Designing a minibinder for a DUF1223 domain-containing protein

The target is a DUF1223 domain-containing protein from Aurantimonadaceae, and the sequence used may be one domain of it.

Target: MRHWPKVRASRHALACLTFALGLALPGQVSSGERVKSEITHVLELFTSQGCSSCPPADQLLAKFADQPHVLALSYHVDYWDYIGWRDTFGSDHNSERQRAYARAFANKMVYTPQLVINGLHDMVGSHGEKLDRLMAKSRLPASPVSVSIRRVGDSLHIRASGVITPPGERKPMLVLVNFADSATVEVDRGENAGETLVTTHPVRGWQLMGMVGSAGMEVDMPVSSVTPDGNETYGCAVLLQAVRPDGTPGAILAATQLEIDPD

Starting binder, 75 residues: MSETYWTRDGRTFFQVRRFREGDITVFVVGVYRAPDLESAERLAARRPPDDTIYIASTGEASFDDLFDFLDELYA

Folding the sequences together gives this model.
């Protein structure tokens, strides 16, 4: 059963003592948890197990996912499922994110494999030399904007701060993405029949947490809301993403990743 | 279903196959390097493309819309 987090903008009236206790306690990370901070590049691959040209892009993404300042995510789309293989991570919700980027880029079309870099640039996701060039020219902005995620017992604590929104501009959006560490699938039908495909950080879901003003945002939610049913390594990422005047996604301003090993 | 060829530079040819699935227009685009269209067509008859792109559009999409998209993507 799904547990949706409570979103809190501030704890001013109710949390005077709680806020003081929270400030007195530094974040704690157990040995089975890994935080990836100071992210300079967010790579969002839109891919499908039913797409015969997608495996090379999946492999390329996996290489960058190991880099300490790179956040890599695989969004499996659903619009190729009718070609004879239903993608085991495919969802219309992932395709909706791709369509939002298409609108942001003024494109009438979506494609696979598509790699979106830092929310700003897209490319065919298998073109390694182009990826190297785009990454060299594009980085997430430096401070003051930051996001963090910590596990404290059975709770996830998400914080965004340092946001300055000029007059007339839209506040950035906080996005939570939950994903599996990896998955191996034997494909027995369709364009990739007979292949064993490995996907890195396949997205299981994503959600908009709210728009972030100059006061920042803190979100407390149960770890169970992102924990898979199985006994496997999993993770979540937090993106703070600008919103273009037309409401479509813009530049990623800050990002962080938390991975959790099974107990 | 229809098929056509397009090129931006006379050396890179795009074999485009168009399908309809409900309200979605689907293009499967194969990329071939060849000195002319006849050579590209001969290559397409005997081997898979150097690169393939799967493209979908909600609603109507013209070949001109697709060619503009491909021109930008392969610039």
């Amino acid at each position: 059963m799904r547990h949706w987090p409570k979103v809190r903008a501030s704890r001013h009236a109710l949390a005077c003592l709680t806020f003081a206790l929270g400030l007195a306690l530094p974040g704690q990370v157990s040995s089975g948890e890994r935080v990836k901070s100071e992210i300079t590049h967010v790579l969002e691959l839109f891919t499908s197990q039913g797409c015969s040209s997608c495996p090379p892009a999946d492999q390329l993404l996996a290489k960058f996912a190991d880099q300490p300042h790179v956040l890599a995510l695989s969004y499996h789309v659903d619009y190729w499922d009718y070609i004879g293989w239903r993608d085991t991570f495919g969802s219309d919700h992932n395709s909706e994110r791709q369509r939002a980027y298409a609108r942001a880029f003024a494109n009438k079309m979506v494609y696979t494999p598509q790699l979106v870099i830092n929310g700003l640039h897209d490319m065919v996701g298998s073109h390694g030399e182009k990826l190297d060039r785009l990454m060299a020219k594009s980085r997430l902005p430096a401070s003051p904007v930051s996001v963090s995620i910590r596990r404290v017992g059975d709770s996830l604590h998400i914080r965004a701060s340092g946001v300055i929104t000029p007059p007339g501009e839209r506040k950035p959006m906080l996005v939570l993405v939950n994903f599996a560490d990896s998955a191996t699938v034997e494909v027995d039908r369709g364009e990739n029949a007979g292949e064993t495909l490995v996907t890195t950080h396949p997205v299981r879901g994503w959600q908009l947490m709210g728009m972030v003003g100059s006061a920042g945002m803190e979100v407390d939610m149960p770890v169970s809301s992102v924990t898979p049913d199985g006994n496997e390594t999993y993770g979540c990422a937090v993106l703070l993403q600008a919103v273009r005047p037309d409401g479509t996604p813009g530049a990623i301003l800050a990002a962080t990743q938390l991975e959790i090993d099974p107990d | 279903m229809s098929e056509t060829y397009w090129t931006r530079d006379g050396r890179t040819f795009f074999q485009v196959r168009r399908f309809r699935e409900g309200d979605i227009t689907v293009f499967v685009v194969g990329v071939y390097r060849a000195p002319d269209l006849e050579s590209a067509e001969r290559l397409a008859a005997r081997r898979p493309p150097d690169d393939t792109i799967y493209i979908a559009s909600t609603g109507e999409a013209s070949f001109d819309d697709l060619f503009d998209f491909l021109d930008e993507l392969y610039a």

The site comprises target strand residues Val110 to Thr112, Asp122 and Val124, with loop residues including Cys51 to Ser53, Trp80, Asn107 to Met109, His127 and Glu191. The binder faces it mainly with its fourth strand and second helix.

Every structure and binding outcome here comes from computation rather than experiment. Each variant is made from, and compared with, the baseline: the best design so far. All edits are to the binder.

Problem: What follows from Phe27Gln in the third strand together with Asp51Ser in the fourth?

Solution: Predicted affinity falls sharply, and no reliable complex is modelled. Phe27 grazes target Met109 in the baseline, and Asp51 hydrogen-bonds to target His127. Losing either the ring or the carboxylate could be responsible. The baseline stands.

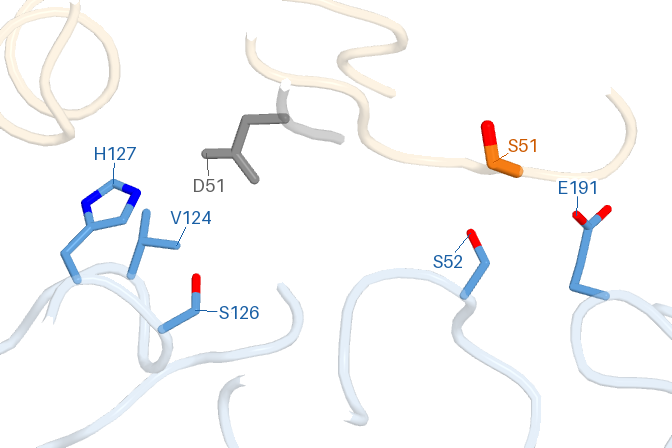
Asp51Ser, overlaid on the earlier design's pose near target Ser126 and His127, with the old side chain gray, the new one orange and target residues blue. In every panel, a dashed line is a polar contact in that particular model; the description keeps to bonds found in a majority of the models.

Problem: What does the loop edit Pro35Ala do?

Solution: Predicted affinity holds about level. Neither residue keeps contact with the target, so little effect is unsurprising, although binder Tyr54 gains packing against target Ser52 and Glu191. The edit is not kept.

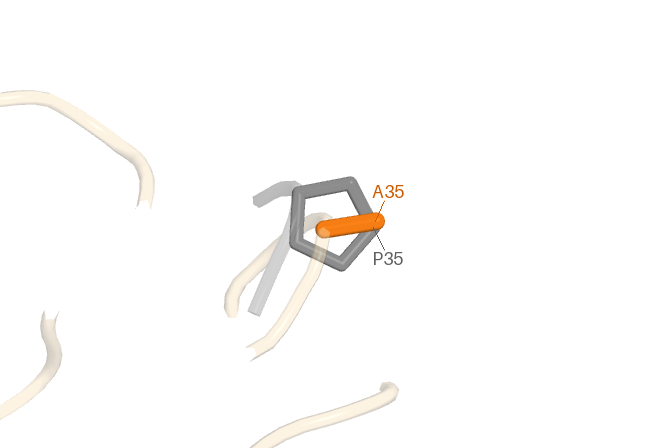
Pro35Ala, with no target residue close enough to draw.

Problem: How does Tyr54His, in the fourth strand, fare?

Solution: Predicted affinity rises. Histidine preserves tyrosine's packing on target Cys51 and Trp80 and its backbone pairing with target Thr112. It trades a hydrogen bond to target Ser52 for bonds to target Ser53 and Glu191, while binder Thr52 loses its backbone bond to Ser53. A compact ring with polar nitrogens seems to suit this partly polar pocket. This becomes the baseline.

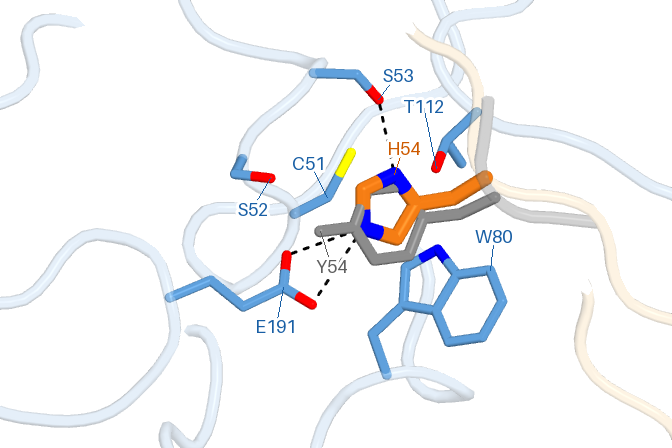
Tyr54His among target Cys51, Ser52, Ser53, Trp80, Thr112 and Glu191.

Problem: What happens with Ile55Arg in the fourth strand and Asp65Val in the second helix?

Solution: The pair is expected to reduce affinity greatly, leaving no trustworthy pose. Ile55 rests on target Met109 and Tyr111, a hydrophobic patch that may reject a long charged chain. Valine also cannot make Asp65's salt bridge to target Lys108, so the cause is ambiguous. Both edits are dropped.

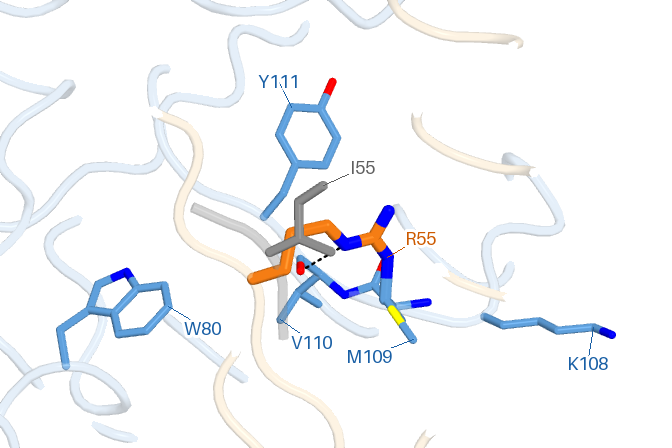
Ile55Arg beside target Met109, Val110 and Tyr111.

Problem: What comes of Glu21Asn in the second strand with Phe69Tyr in the second helix?

Solution: Predicted affinity hardly moves. Asn21 reaches target Ile83, whereas baseline Glu21 has no lasting contact. Tyr69 retains phenylalanine's packing on target Asn107, Met109 and Tyr111 and adds a hydrogen bond to Asn107. The extra contacts bring no evident gain, and the baseline stays.

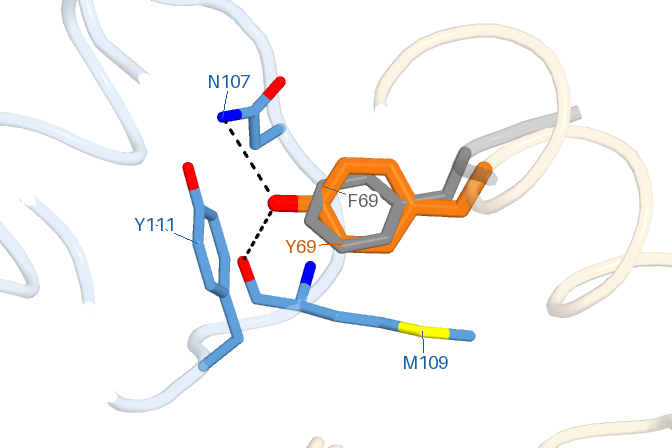
Phe69Tyr against target Asn107, Met109 and Tyr111.

Problem: How do His54Phe and Asp65Tyr perform together?

Solution: Predicted affinity falls. Phe54 still packs on target Cys51 and Trp80 but cannot supply histidine's hydrogen bonds to target Ser53 and Glu191. Tyr65 replaces the salt bridge to target Lys108 with a bond to its backbone and packing on Lys108 and Met109. The lost polar pairings plausibly matter, but neither edit is isolated, and neither is kept.

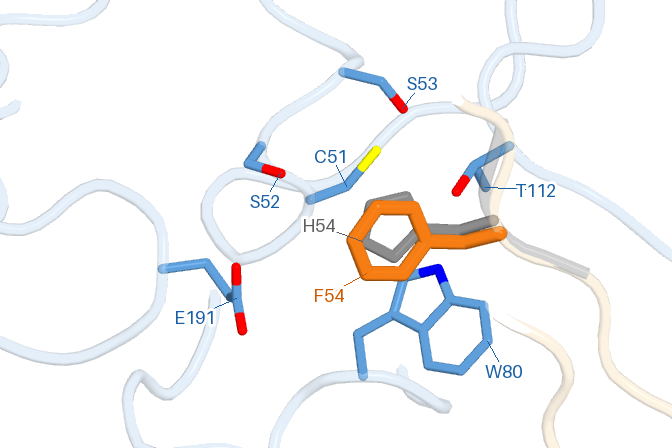
His54Phe near target Cys51, Ser53, Trp80 and Glu191.

Problem: What is the effect of Tyr74Ser, in the second helix?

Solution: Predicted affinity falls steeply, and the binder has no dependable placement. Tyr74 lies against target Val124 and His127. Serine is probably too small to cover them, which suggests that the ring anchors this end of the helix. Tyr74 stays.

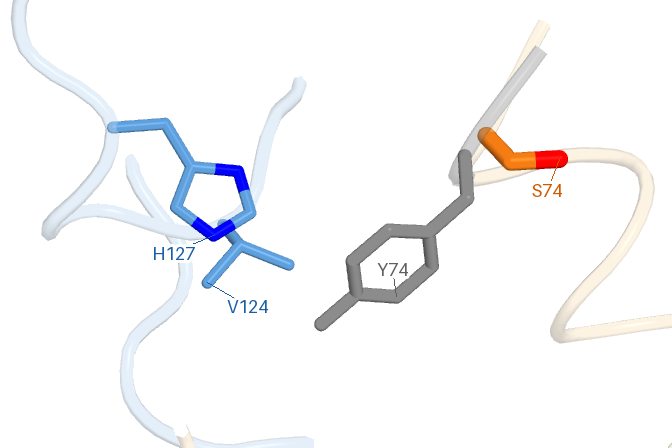
Tyr74Ser beside target Val124 and His127.

Problem: What about His54Leu combined with Tyr74Gln?

Solution: This variant is expected to reduce affinity severely and yields no credible pose. Leucine cannot hydrogen-bond to target Ser53 and Glu191 as His54 does, and glutamine lacks the ring that covers target Val124 and His127. Either loss might suffice. The baseline is unchanged.

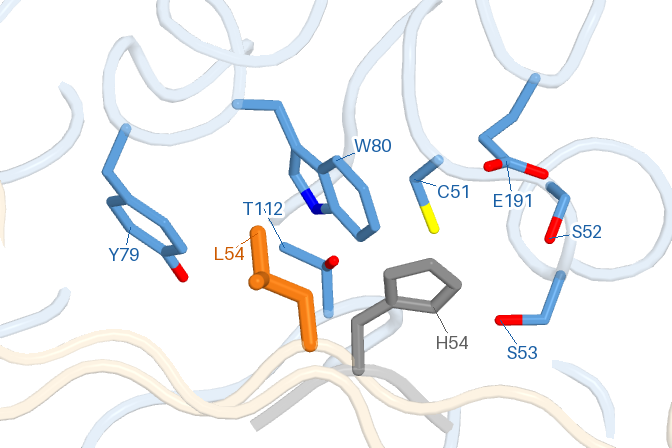
His54Leu among target Cys51, Ser53, Trp80 and Glu191.

Problem: What does Ile55Tyr do?

Solution: Predicted affinity falls sharply, with no reliable complex. Ile55 packs on target Met109 and Tyr111, between binder residues that pair with the target's backbone. A bulky ring may crowd that pairing, and size could also explain the variant carrying arginine here. Ile55 stays.

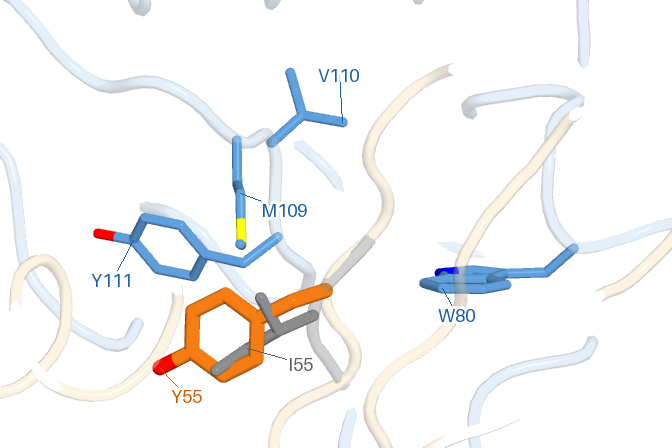
Ile55Tyr beside target Met109, Val110 and Tyr111.

Problem: How does the binder respond to Glu21Arg plus Glu72Arg, the latter in the second helix?

Solution: The pair is expected to enhance affinity. Neither glutamate holds a contact. Arg21 only brushes target Ile83, but Arg72 hydrogen-bonds to target Asn107 and forms a salt bridge with target Asp122. Replacing a negative charge with a positive one near that aspartate is the likelier cause, though the edits are not separated. Both enter the baseline.

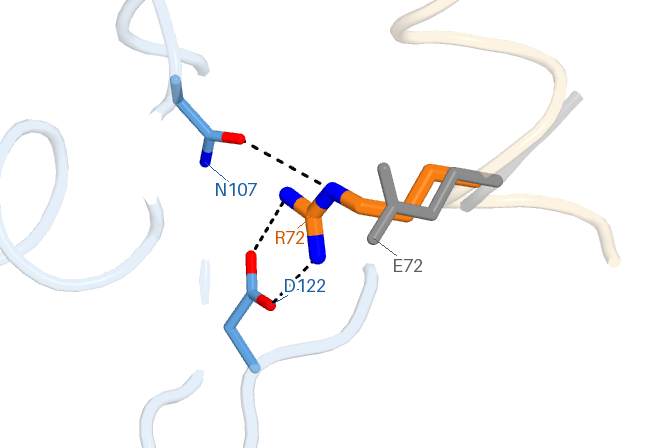
Glu72Arg with target Asn107 and Asp122.

Problem: What follows from Arg72Gln?

Solution: Predicted affinity falls. Shorter and uncharged, glutamine loses the salt bridge to target Asp122 and the hydrogen bond to target Asn107, which it now merely skims. This single edit supports a real contribution from Arg72, which is retained.

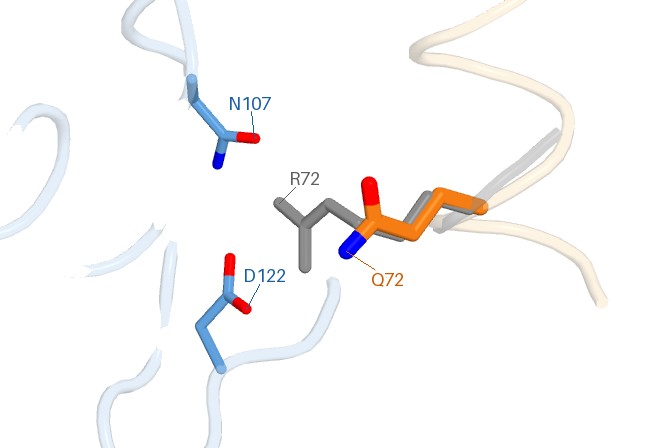
Arg72Gln with target Asn107 and Asp122.

Problem: How does Phe69Ser fare?

Solution: Predicted affinity rises. The ring's packing on target Asn107, Met109 and Tyr111 gives way to a faint touch on Met109. Elsewhere, binder Thr52 and Ile53 gain hydrogen bonds to target Ser53, and binder Ser57 trades a bond to the backbone of target Lys108 for packing on Met109. Removing bulk may let the strand settle better, though the local contacts alone do not explain the gain. Ser69 joins the baseline.

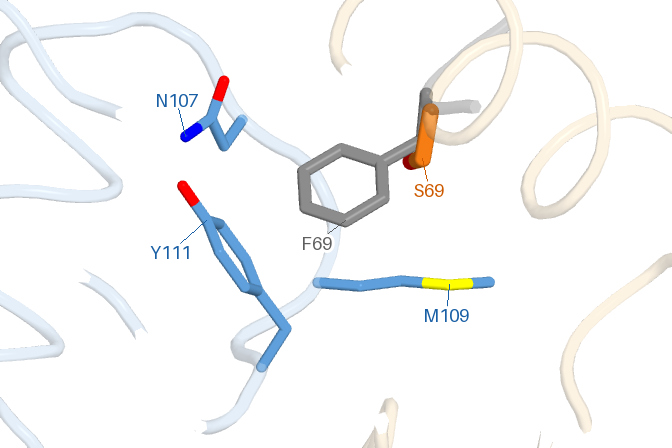
Phe69Ser near target Asn107, Met109 and Tyr111.

Problem: What happens with Ile55Val?

Solution: Predicted affinity is essentially unchanged. Valine packs on target Met109 and Tyr111 as isoleucine does, so a compact, branched hydrophobic side chain appears sufficient. The baseline keeps Ile55.

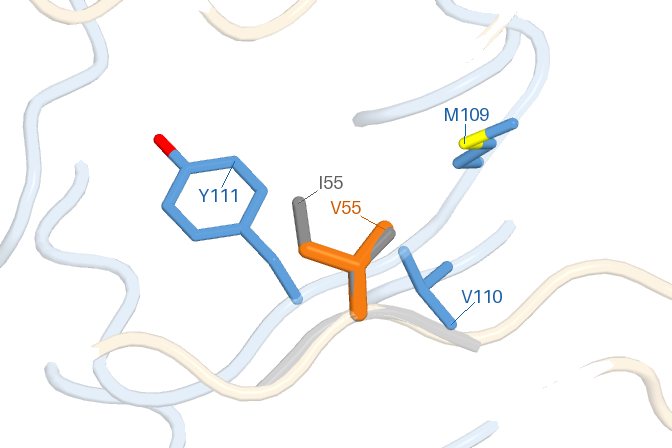
Ile55Val beside target Met109, Val110 and Tyr111.

Problem: What does His54Tyr do in the present baseline?

Solution: It is expected to reduce affinity greatly. Tyrosine keeps the backbone pairing with target Thr112 and a hydrogen bond to target Glu191, but bonds to target Ser52 instead of Ser53. Binder Thr52 and Ile53 also lose their bonds to target Ser53, and binder Ala56 leaves target Trp80. The longer side chain probably shifts the strand. His54 remains.

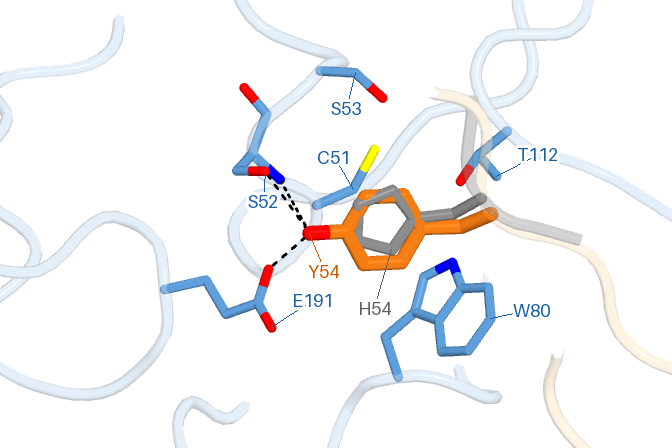
His54Tyr among target Cys51, Ser52, Ser53, Trp80 and Glu191.

Problem: What is the effect of Asp65Leu?

Solution: Predicted affinity stays about the same. Leucine exchanges the salt bridge to target Lys108 for packing against that residue. The charge pair thus seems dispensable, which points suspicion toward the partner edits in the earlier variants at position 65. Asp65 stays.

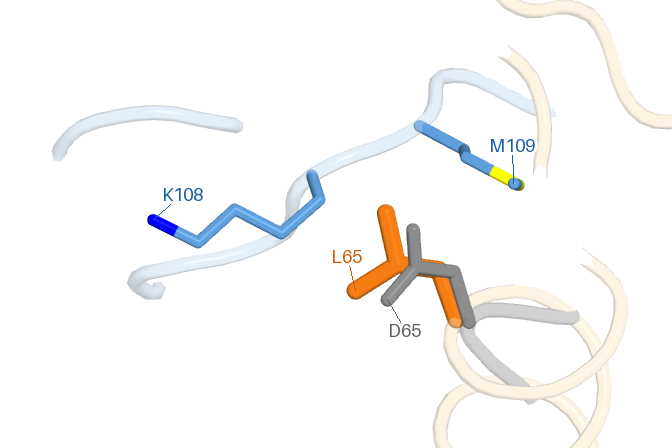
Asp65Leu near target Lys108 and Met109.

Problem: What comes of His54Tyr together with Leu73Arg, in the second helix?

Solution: Predicted affinity falls steeply. Tyr54 again comes with the loss of the strand's hydrogen bonds to target Ser53. Arg73 gives up leucine's contacts with target Val124 and Lys130, hydrogen-bonds to target Tyr111 and pairs with target Asp122, while binder Arg72 loses that salt bridge. Since His54Tyr alone gives a large predicted fall, Leu73Arg cannot be judged separately. Neither is kept.

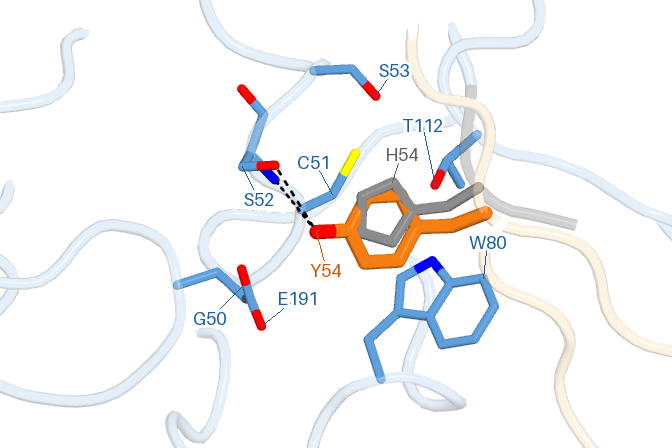
His54Tyr near target Ser52, Ser53, Trp80, Thr112 and Glu191.

Problem: How do Ile53Leu in the fourth strand and Leu66Ala in the second helix perform?

Solution: Predicted affinity rises. Leu53 keeps the backbone bond to target Ser53 and the packing on target Tyr111, and also reaches target Val124. Position 66 only grazes target Met109 before and after. Binder Asp65 gains contact with Met109, while binder Ile55 leaves Tyr111. Leucine's shape may fit the hydrophobic patch better, or alanine may make room. Both edits enter the baseline.

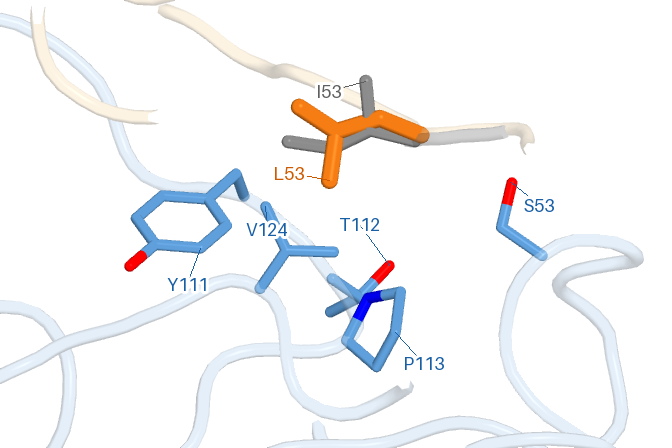
Ile53Leu near target Ser53, Tyr111 and Val124.

Problem: What follows from Ile55Val with Ser69Phe?

Solution: The pair is expected to reduce affinity. Val55 maintains contact with target Met109. Phe69 regains its packing on target Asn107, Met109 and Tyr111, but binder Asp65 loses touch with Met109. Earlier single edits make the ring the likelier cause, since Ile55Val was neutral and Phe69Ser helped. The baseline stands.

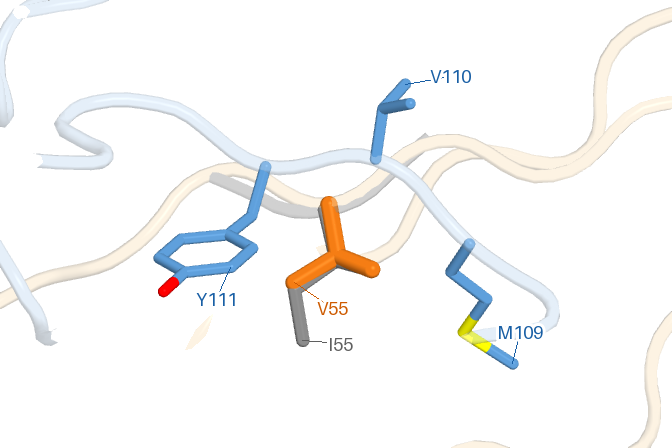
Ile55Val near target Met109, Val110 and Tyr111.

The best design overall carries Glu21Arg, Ile53Leu, Tyr54His, Leu66Ala, Phe69Ser and Glu72Arg. Its predicted affinity is far above that of the start, and its interface is modelled with confidence.

Final binder: MSETYWTRDGRTFFQVRRFRRGDITVFVVGVYRAPDLESAERLAARRPPDDTLHIASTGEASFDDAFDSLDRLYA

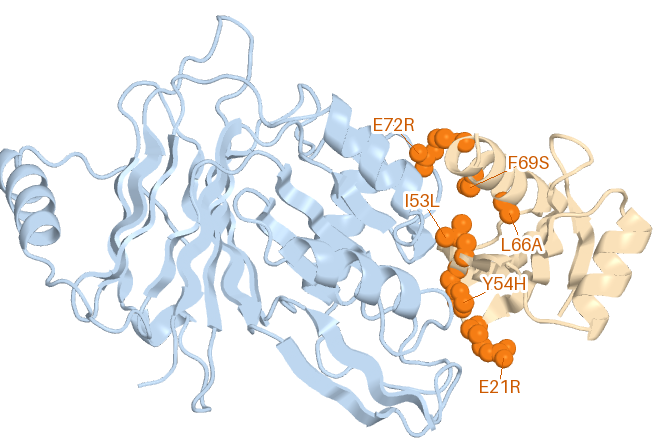
The whole final complex, with the target pale blue, the binder pale orange and side chains that differ from the start as orange spheres.

For this target, the predictions favor a binder strand whose positions 54 and 56 pair with the backbone of target Thr112 and Val110. Binder position 54 does best as histidine, packing on target Cys51 and Trp80 while hydrogen-bonding to target Ser53 and Glu191. On either side, the predictions favor leucine at 53, tested only alongside Ala66, and isoleucine or valine at 55.

On the binder's helix, they favor arginine at 72 for target Asp122 and Asn107, tyrosine at 74 over target Val124 and His127, and a small residue such as serine at 69. Position 65 accepts aspartate or leucine. Phe27, Asp51 and Leu73 are prudent to keep, though none is tested alone. The predictions argue against tyrosine at 54, bulk at 55, shrinking 74 and removing the positive charge at 72.